The residue that stands out on this surface is an arginine. It sits on a helix of a bacterial phosphoglycolate phosphatase, with a phenylalanine, an alanine and a leucine close by, so a binder here has to deal with a positive charge and a greasy patch at once. The binder is a nanobody, a single antibody domain that makes most of its contacts through three loops, CDR1, CDR2 and CDR3. Every structure and every binding outcome described here was computed by a model; none of it was measured.

Target sequence: MTSSAPVRAVLFDLDGTLLDTAPDMIGALNALRDERGLEPLPFADLRPFVSHGSVALVRLGFPDATPSEFETLRQRFLELYGARIAEGTRPFPGTEALLDALEERRIPWGIVTNKPTRLTEALLEALELRHRACSVVCGDTFPERKPHPRPLLHAAAEAGAAPTQCLFVGDAQRDVLAARAAQMRALVARFGYIGPEDRVDSWPAHGWIDSPLDVLGWLDREADDPFLRR

Starting nanobody: QVQLVETGGGLVQAGGSLRLSCAASGNLDNILVMGWFRQAPGKQRELVAAIVGYVIKLYADSVKGRFTISRDNTKGSVYLQMNSLKPEDTAVYYCAAEKLITTEHIEDYWGRGTQVTVSS

Predicted structure:
Amino acid sequence: MTSSAPVRAVLFDLDGTLLDTAPDMIGALNALRDERGLEPLPFADLRPFVSHGSVALVRLGFPDATPSEFETLRQRFLELYGARIAEGTRPFPGTEALLDALEERRIPWGIVTNKPTRLTEALLEALELRHRACSVVCGDTFPERKPHPRPLLHAAAEAGAAPTQCLFVGDAQRDVLAARAAQMRALVARFGYIGPEDRVDSWPAHGWIDSPLDVLGWLDREADDPFLRR
Amino acid sequence: QVQLVETGGGLVQAGGSLRLSCAASGNLDNILVMGWFRQAPGKQRELVAAIVGYVIKLYADSVKGRFTISRDNTKGSVYLQMNSLKPEDTAVYYCAAEKLITTEHIEDYWGRGTQVTVSS
Repeated sequence: MTSSAPVRAVLFDLDGTLLDTAPDMIGALNALRDERGLEPLPFADLRPFVSHGSVALVRLGFPDATPSEFETLRQRFLELYGARIAEGTRPFPGTEALLDALEERRIPWGIVTNKPTRLTEALLEALELRHRACSVVCGDTFPERKPHPRPLLHAAAEAGAAPTQCLFVGDAQRDVLAARAAQMRALVARFGYIGPEDRVDSWPAHGWIDSPLDVLGWLDREADDPFLRR
Repeated sequence: QVQLVETGGGLVQAGGSLRLSCAASGNLDNILVMGWFRQAPGKQRELVAAIVGYVIKLYADSVKGRFTISRDNTKGSVYLQMNSLKPEDTAVYYCAAEKLITTEHIEDYWGRGTQVTVSS
């Protein structure tokens, strides 16, 4: 006996899922280090933390900063990042084909990100993606952020879909937890910003994807039981 | 929820060495920092050494050149090799972790501590 619903909407995390934002975010951190007379940190050491945002990146970039210094550095990081918002950022390979296929099938798609609204909108406008999304929910849209389910539930309502008809795709544990709490199916983007200590196979997701186009294979799947996922 | 358990403490003569181990268990995703703090009787807890991310190491000035922190990324374990120990190093040593819960919120986790006593 199957209690599945067809996928009616697809919701995406932004950093490390739809967009490869690491070049500009890491670039901004190393520009900040240069302003303070410090050598750049290697890209490979920072990439796993990009989806964790400015708090994580500034903590790595200035590991001995005091709490008051930290916030000053974090604000300067955001200024530097905003000034280069889309210089190197591009969709991951296969993302444009995925979005085209969703639109051809008349499946609305949206974005739920913990990224602040000002930066998110600037980035999406620069890449001409804003008008294609049925919903864009940002880190400051509500007091609650992922892993809280409210941002996802709001995006589902804007897409005209019940949570059980939504597929959420993200590269971080918070994405899977938010989807679980919202009663949505979750996929993990393994091509995103995942570090060697992230135990992705322990996340309670419905599945994993290795390319954006793999999402298409999940649109026609019936869920067997919401408790079979791990 | 992260659980941290320290081992390897004990009594040692000045000039000697000890190796502390910290085993982490529970939900270990999104741990940004692991490290060691110590608290001597009548003093405030102070940082000894930390690993930020996977490779960035910090040391208190009082232990530079004598202590080495390392991390086993596959096991989530962190170690503190303490050489050339001095009586001033006598303290309870705590393993600590900083876990990123949301993109804006870090939670701290602490072990129960292990006693290191350095006799003259």

Numbers simply count along each chain as shown, not by an antibody scheme. The arginine is the target's Arg59. In the starting model the binder's Glu98 (CDR3) formed a salt bridge with it, and Leu32 (CDR1) packed against Phe49, Ala56, Arg59 and Leu60. From CDR2, Tyr54 lay on Pro48, Phe49, Pro196 and Glu197, while Val52, Ile56 and Leu58 lined the area around Pro63. This design was the first reference.

Trial 1 made two neighboring changes in CDR2, glycine 53 to alanine and tyrosine 54 to arginine. Predicted binding was much weaker, and the reference stayed. Arg54 gained a salt bridge with the target's Glu197 but lost the tyrosine's packing on Pro48, Phe49 and Pro196. Ala53 packed on Phe49, which Gly53 had only grazed. Away from the changes, the binder's Asp29 lost its hydrogen bonds to Trp203 and to the backbone of Arg199. A likely reading is that one new charge pair did not repay the lost aromatic surface.

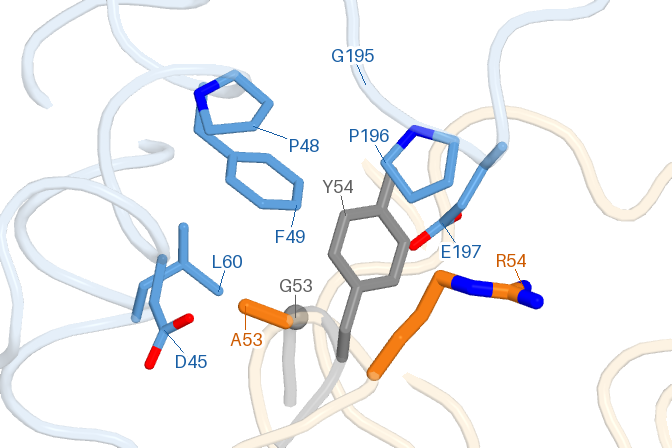
Close-up of glycine 53 to alanine and tyrosine 54 to arginine, with the old side chains gray, the new ones orange and target residues including Phe49, Pro196 and Glu197 blue. The close-ups each come from a single predicted structure, whose polar contacts are dashed; the text goes by what most predictions agree on, which may be fewer bonds.

Trial 2 changed tyrosine 54 to valine and valine 55 to arginine, again in CDR2. This pair was computed to be unfavorable, so the reference was kept. Val54 still packed on Phe49 and reached Asp45, but it no longer touched Pro48, Pro196 or Glu197. Arg55 kept Val55's packing on Asp45 and added a salt bridge to it. The smaller side chain at 54 probably covered too little, though the two changes cannot be separated.

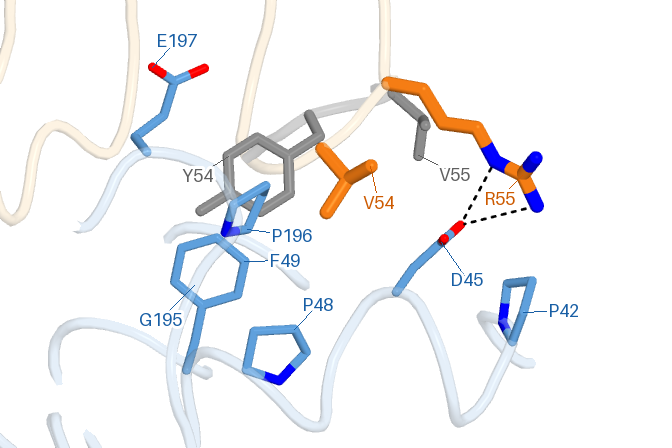
Close-up of tyrosine 54 to valine and valine 55 to arginine, with Asp45, Phe49, Pro196 and Glu197 among the target residues drawn.

Trial 3 paired asparagine 27 to aspartate in CDR1 with histidine 105 to tyrosine in CDR3. The result was expected to be a stronger binder and became the new reference. That is not obvious from the changed residues: Asn27 had a hydrogen bond to the target's Gln173 that Asp27 gave up, and residue 105 had no lasting contact before or after. Elsewhere in CDR3, Leu100 now packed on Val55, Thr103 on Arg174 and Ile106 on Arg59, while Leu32 let go of Leu60. Those shifts may have helped, but neither change can be given the credit.

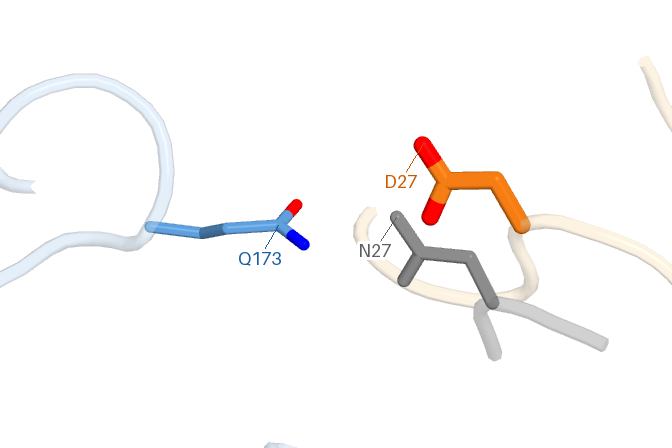
Close-up of asparagine 27 to aspartate, with the target's Gln173.

Trial 4 changed aspartate 29 to proline in CDR1 and glutamate 98 to aspartate in CDR3. Predicted affinity was higher, and this version replaced the reference. Pro29 made no lasting contact, giving up Asp29's hydrogen bonds to Gln173 and Trp203. Asp98 kept the salt bridge with Arg59 and also packed against it. Val33 gained Pro63, Leu47 gained Asp64 and Ile56 gained Pro42, against a few contacts lost elsewhere. In the starting model Asp29 had also sat near the target's Asp198, so removing that like charge may have helped.

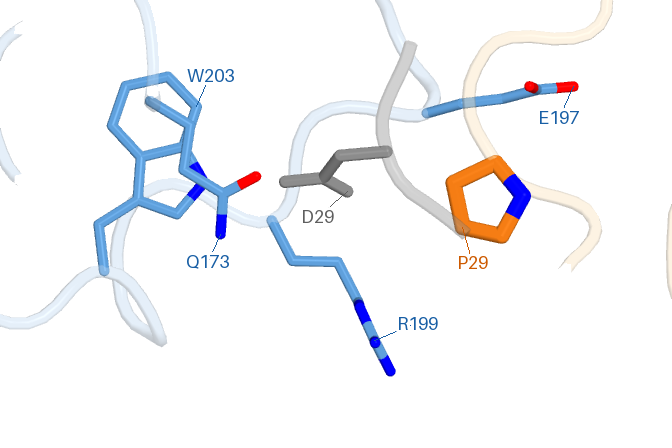
Close-up of aspartate 29 to proline, with the target's Gln173, Glu197, Arg199 and Trp203.

Trial 5 returned to CDR2 with glycine 53 to tryptophan and tyrosine 54 to leucine. It was expected to be a much weaker binder, and the reference stood. In the reference, Gly53 only skimmed Phe49 and Leu60, while Tyr54 covered Pro48, Phe49, Gly195, Pro196 and Glu197. The model could not settle on a reliable placement for the variant, so its new contacts cannot be read. Tryptophan's bulk in place of glycine is one plausible cause.

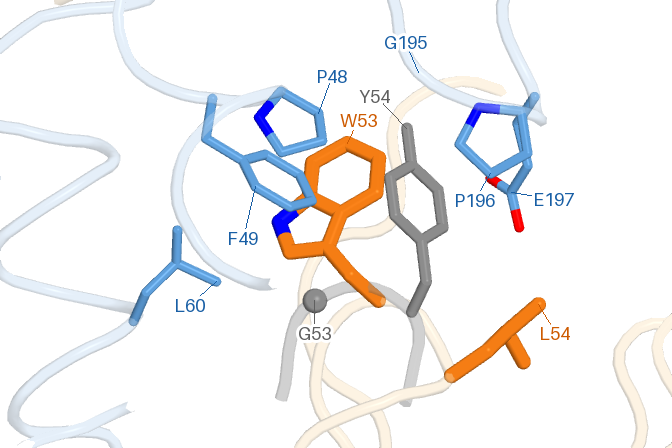
Close-up of glycine 53 to tryptophan and tyrosine 54 to leucine, the variant laid onto the earlier design's pose, with Phe49, Leu60 and Pro196 among the target residues drawn.

Trial 6 combined valine 33 to tyrosine in CDR1 with isoleucine 56 to proline in CDR2. The pair was computed to be strongly unfavorable, leaving the reference in place. Val33 had packed on Arg59 and Pro63, and Ile56 on Leu41, Pro42 and Asp45. Here too the model gave no dependable pose. Tyrosine is much larger than valine, and proline is more rigid than isoleucine; either could have upset the fit.

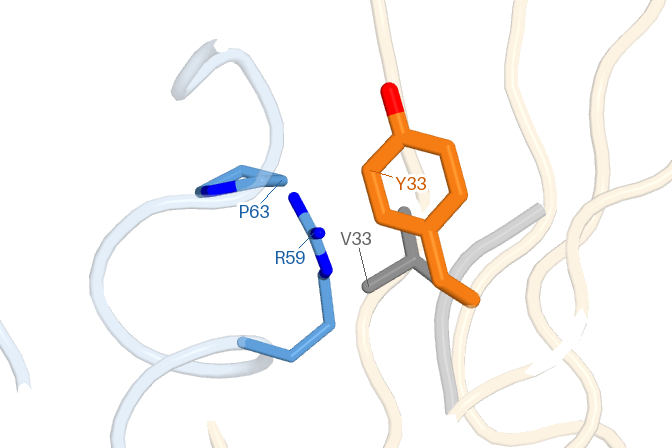
Close-up of valine 33 to tyrosine, the variant laid onto the earlier design's pose, with the target's Arg59 and Pro63.

Trial 7 changed valine 52 to tryptophan in CDR2 and threonine 103 to glutamate in CDR3. Predicted affinity was far lower, and the reference did not move. Yet both new residues made contacts. Trp52 packed on Leu41, Leu46, Phe49 and Leu60 and hydrogen-bonded to Leu60's backbone, though it lost Val52's contact with Pro63. Glu103 kept the hydrogen bond to Asn114 and gained a salt bridge with Arg174, but left His52. Meanwhile Tyr54 lost Pro48 and Phe49, perhaps crowded out by the larger Trp52.

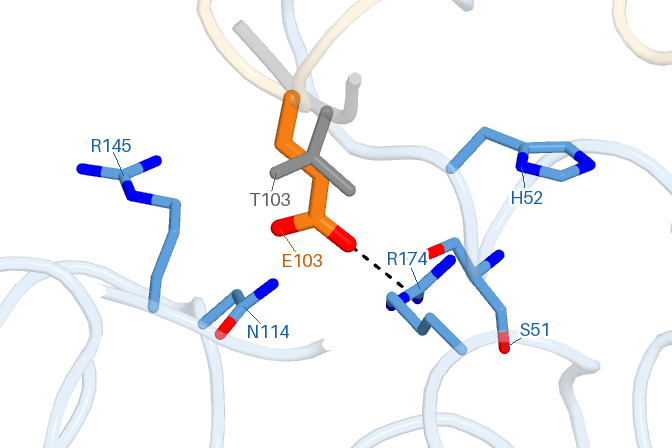
Close-up of threonine 103 to glutamate, with His52, Asn114, Arg145 and Arg174 among the target residues drawn.

Trial 8 changed leucine 32 to isoleucine in CDR1 and glycine 53 to arginine in CDR2. Predicted binding was much weaker, so nothing was carried forward. Leu32 had packed on Phe49, Ala56, Arg59 and Leu60, and Gly53 had made only slight contact. No trustworthy pose emerged for the variant. Arginine adds both length and charge where glycine had neither, which may matter more than the subtle leucine-to-isoleucine swap, but the trial does not isolate them.

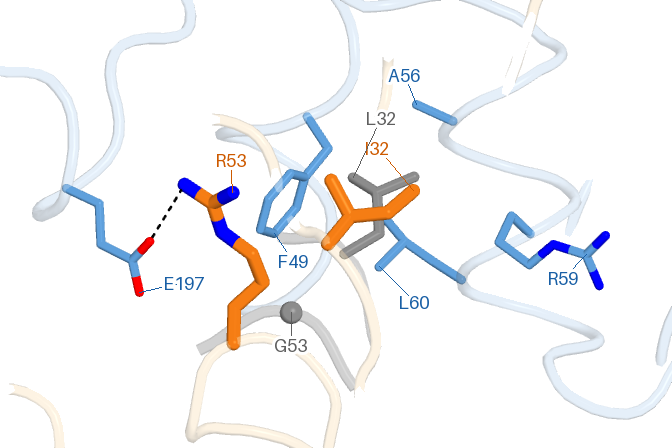
Close-up of leucine 32 to isoleucine and glycine 53 to arginine, with Phe49, Ala56, Arg59 and Leu60 among the target residues drawn.

Trial 9 tested glycine 53 to serine with tyrosine 54 to glutamate. This was expected to be a far weaker binder, and the reference remained. Neither new residue held a lasting contact, so all of Tyr54's packing was gone. Val33 also lost Arg59, Val52 lost Pro63 and Ile56 lost Pro42. A negative side chain is a poor substitute for an aromatic one near Glu197, which probably contributed.

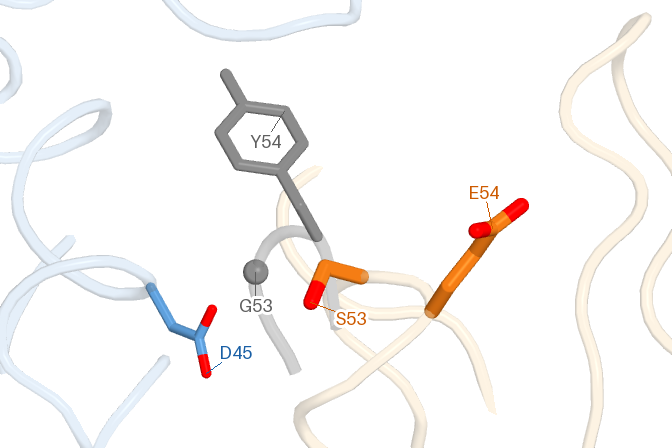
Close-up of glycine 53 to serine and tyrosine 54 to glutamate, the old binder laid onto the new pose, with the target's Asp45.

Trial 10 changed leucine 32 to methionine and aspartate 98 to glutamate, the latter restoring the starting residue. The combination was computed to be strongly unfavorable, and the reference held. Met32 touched the same target residues as Leu32. Glu98 kept the salt bridge with Arg59 but lost the packing on it, and Val33, Leu47 and Tyr54 each dropped a contact, with Pro63, Asp64 and Gly195 respectively. These losses look too modest to explain so large a drop.

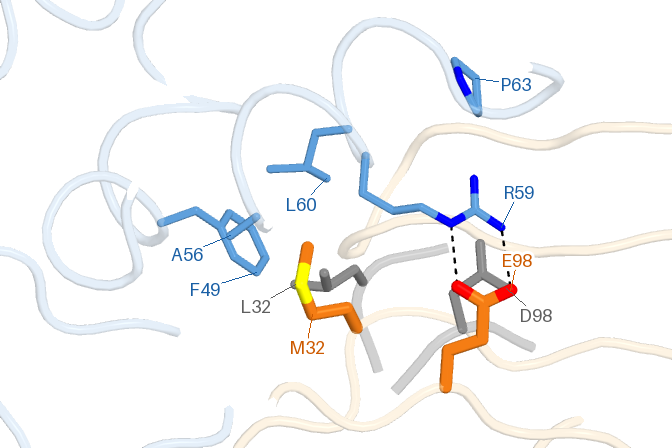
Close-up of leucine 32 to methionine and aspartate 98 to glutamate, with the target's Phe49, Ala56, Arg59, Leu60 and Pro63.

Trial 11 changed isoleucine 56 to tryptophan in CDR2 and isoleucine 106 to valine in CDR3. Predicted binding came out much weaker, and the reference was unchanged. Trp56 stayed on Leu41 and Pro42 but lost Asp45. Val106 merely brushed Val55 and Arg59, where Ile106 had packed on both, and Val33 lost Arg59. Valine's shorter side chain fits that loosening, although the tryptophan may share the blame.

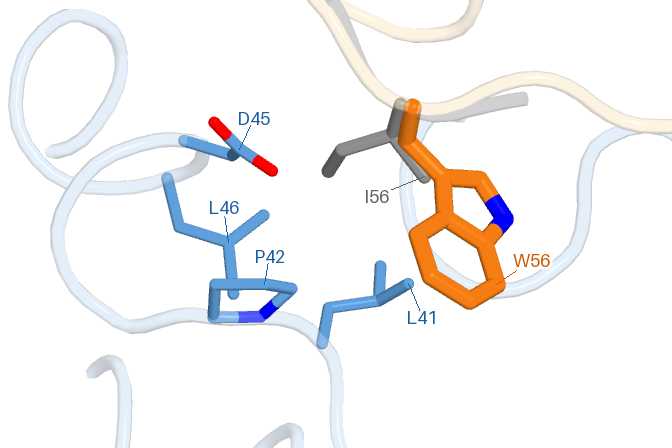
Close-up of isoleucine 56 to tryptophan, with the target's Leu41, Pro42, Asp45 and Leu46.

Trial 12 made two changes in CDR3, aspartate 98 to serine and aspartate 108 to glutamate. Predicted binding was stronger, and this design became the reference. Ser98 still packed on Arg59 but could no longer form a salt bridge. Glu108 formed one instead, where Asp108 had made no lasting contact. The longer acid probably reached the arginine from its new position, so the charge pairing survived the loss at 98.

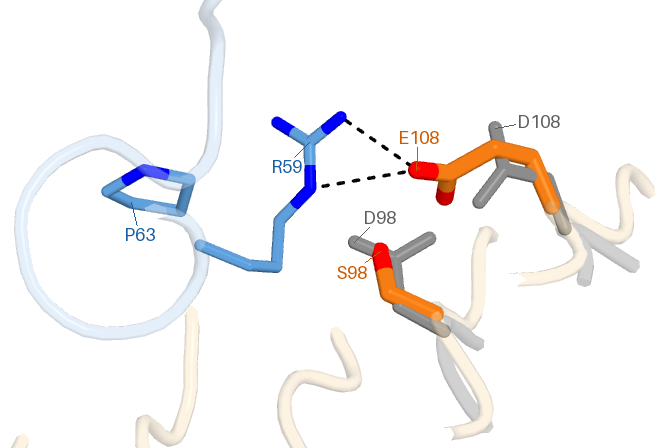
Close-up of aspartate 98 to serine and aspartate 108 to glutamate, with the target's Arg59 and Pro63.

Trial 13 changed serine 98 to tyrosine and tyrosine 105 back to histidine. Predicted affinity was essentially unchanged, so the reference was retained. Tyr98 packed on Arg59 as Ser98 had, and His105 made the same faint contact with Val55 as Tyr105. Glu108 lost its salt bridge with Arg59, yet the prediction hardly moved; the contacts do not show what compensated.

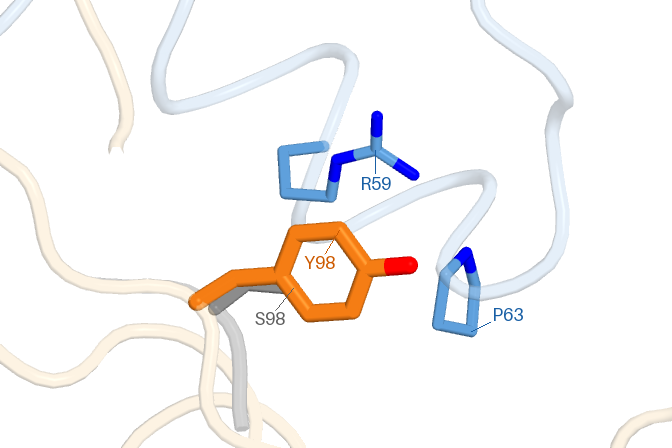
Close-up of serine 98 to tyrosine, with the target's Arg59 and Pro63.

Trial 14 joined leucine 32 to phenylalanine with tyrosine 54 to arginine. It was expected to be a weaker binder, and the reference stayed. Phe32 kept Leu32's contacts and added Leu60. Arg54, however, only grazed Pro196, losing Pro48, Phe49, Gly195 and Glu197, and this time it formed no salt bridge. The lost tyrosine packing probably outweighed the gain at 32.

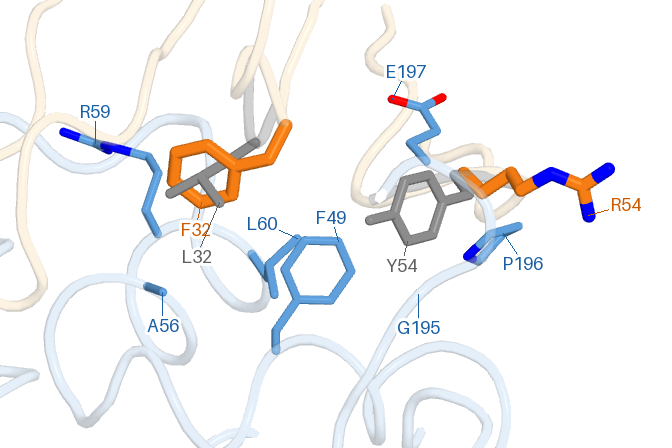
Close-up of leucine 32 to phenylalanine and tyrosine 54 to arginine, with Phe49, Leu60, Pro196 and Glu197 among the target residues drawn.

The best design overall was therefore the one from trial 12, with Asp27, Pro29, Ser98, Tyr105 and Glu108. Its predicted binding is far stronger than the starting design's.

Final nanobody: QVQLVETGGGLVQAGGSLRLSCAASGDLPNILVMGWFRQAPGKQRELVAAIVGYVIKLYADSVKGRFTISRDNTKGSVYLQMNSLKPEDTAVYYCAASKLITTEYIEEYWGRGTQVTVSS

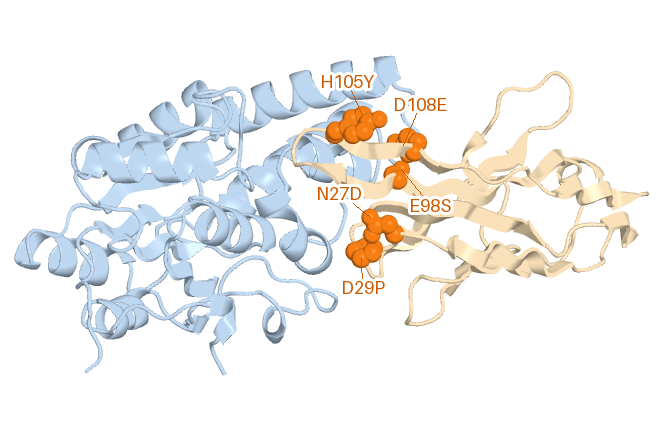
The whole final complex, target pale blue and binder pale orange, with the side chains that differ from the start as orange spheres.

What the predictions favor is a snug, mostly greasy surface with a few well-placed charges. Tyr54 is the clearest anchor: arginine, valine, leucine and glutamate all scored worse there, though always alongside another change, so keep a broad aromatic over Phe49 and the Pro48 and Pro196 surfaces. Keep Leu32 against Phe49, Ala56 and Arg59; isoleucine, methionine and phenylalanine all came in losing pairs, so that advice is tentative. Medium-sized aliphatics suit positions 33, 52 and 56, next to Pro63, Leu60 and Leu41, and isoleucine suits 106. Larger residues at 33, 52 and 56, proline at 56 and valine at 106 all appeared in losing pairs. Leave Gly53 small, since every replacement tried there accompanied a large predicted loss, never alone.

Arg59 welcomes an acid, and glutamate at 108 can serve while 98 carries serine. Still, the tyrosine 98 result warns against treating that salt bridge as essential. Thr103 is worth keeping for His52, Asn114 and Arg174. Above all, avoid trading packing for a new charge pair: trials 1, 2 and 7 each gained a salt bridge and were still predicted to bind less well.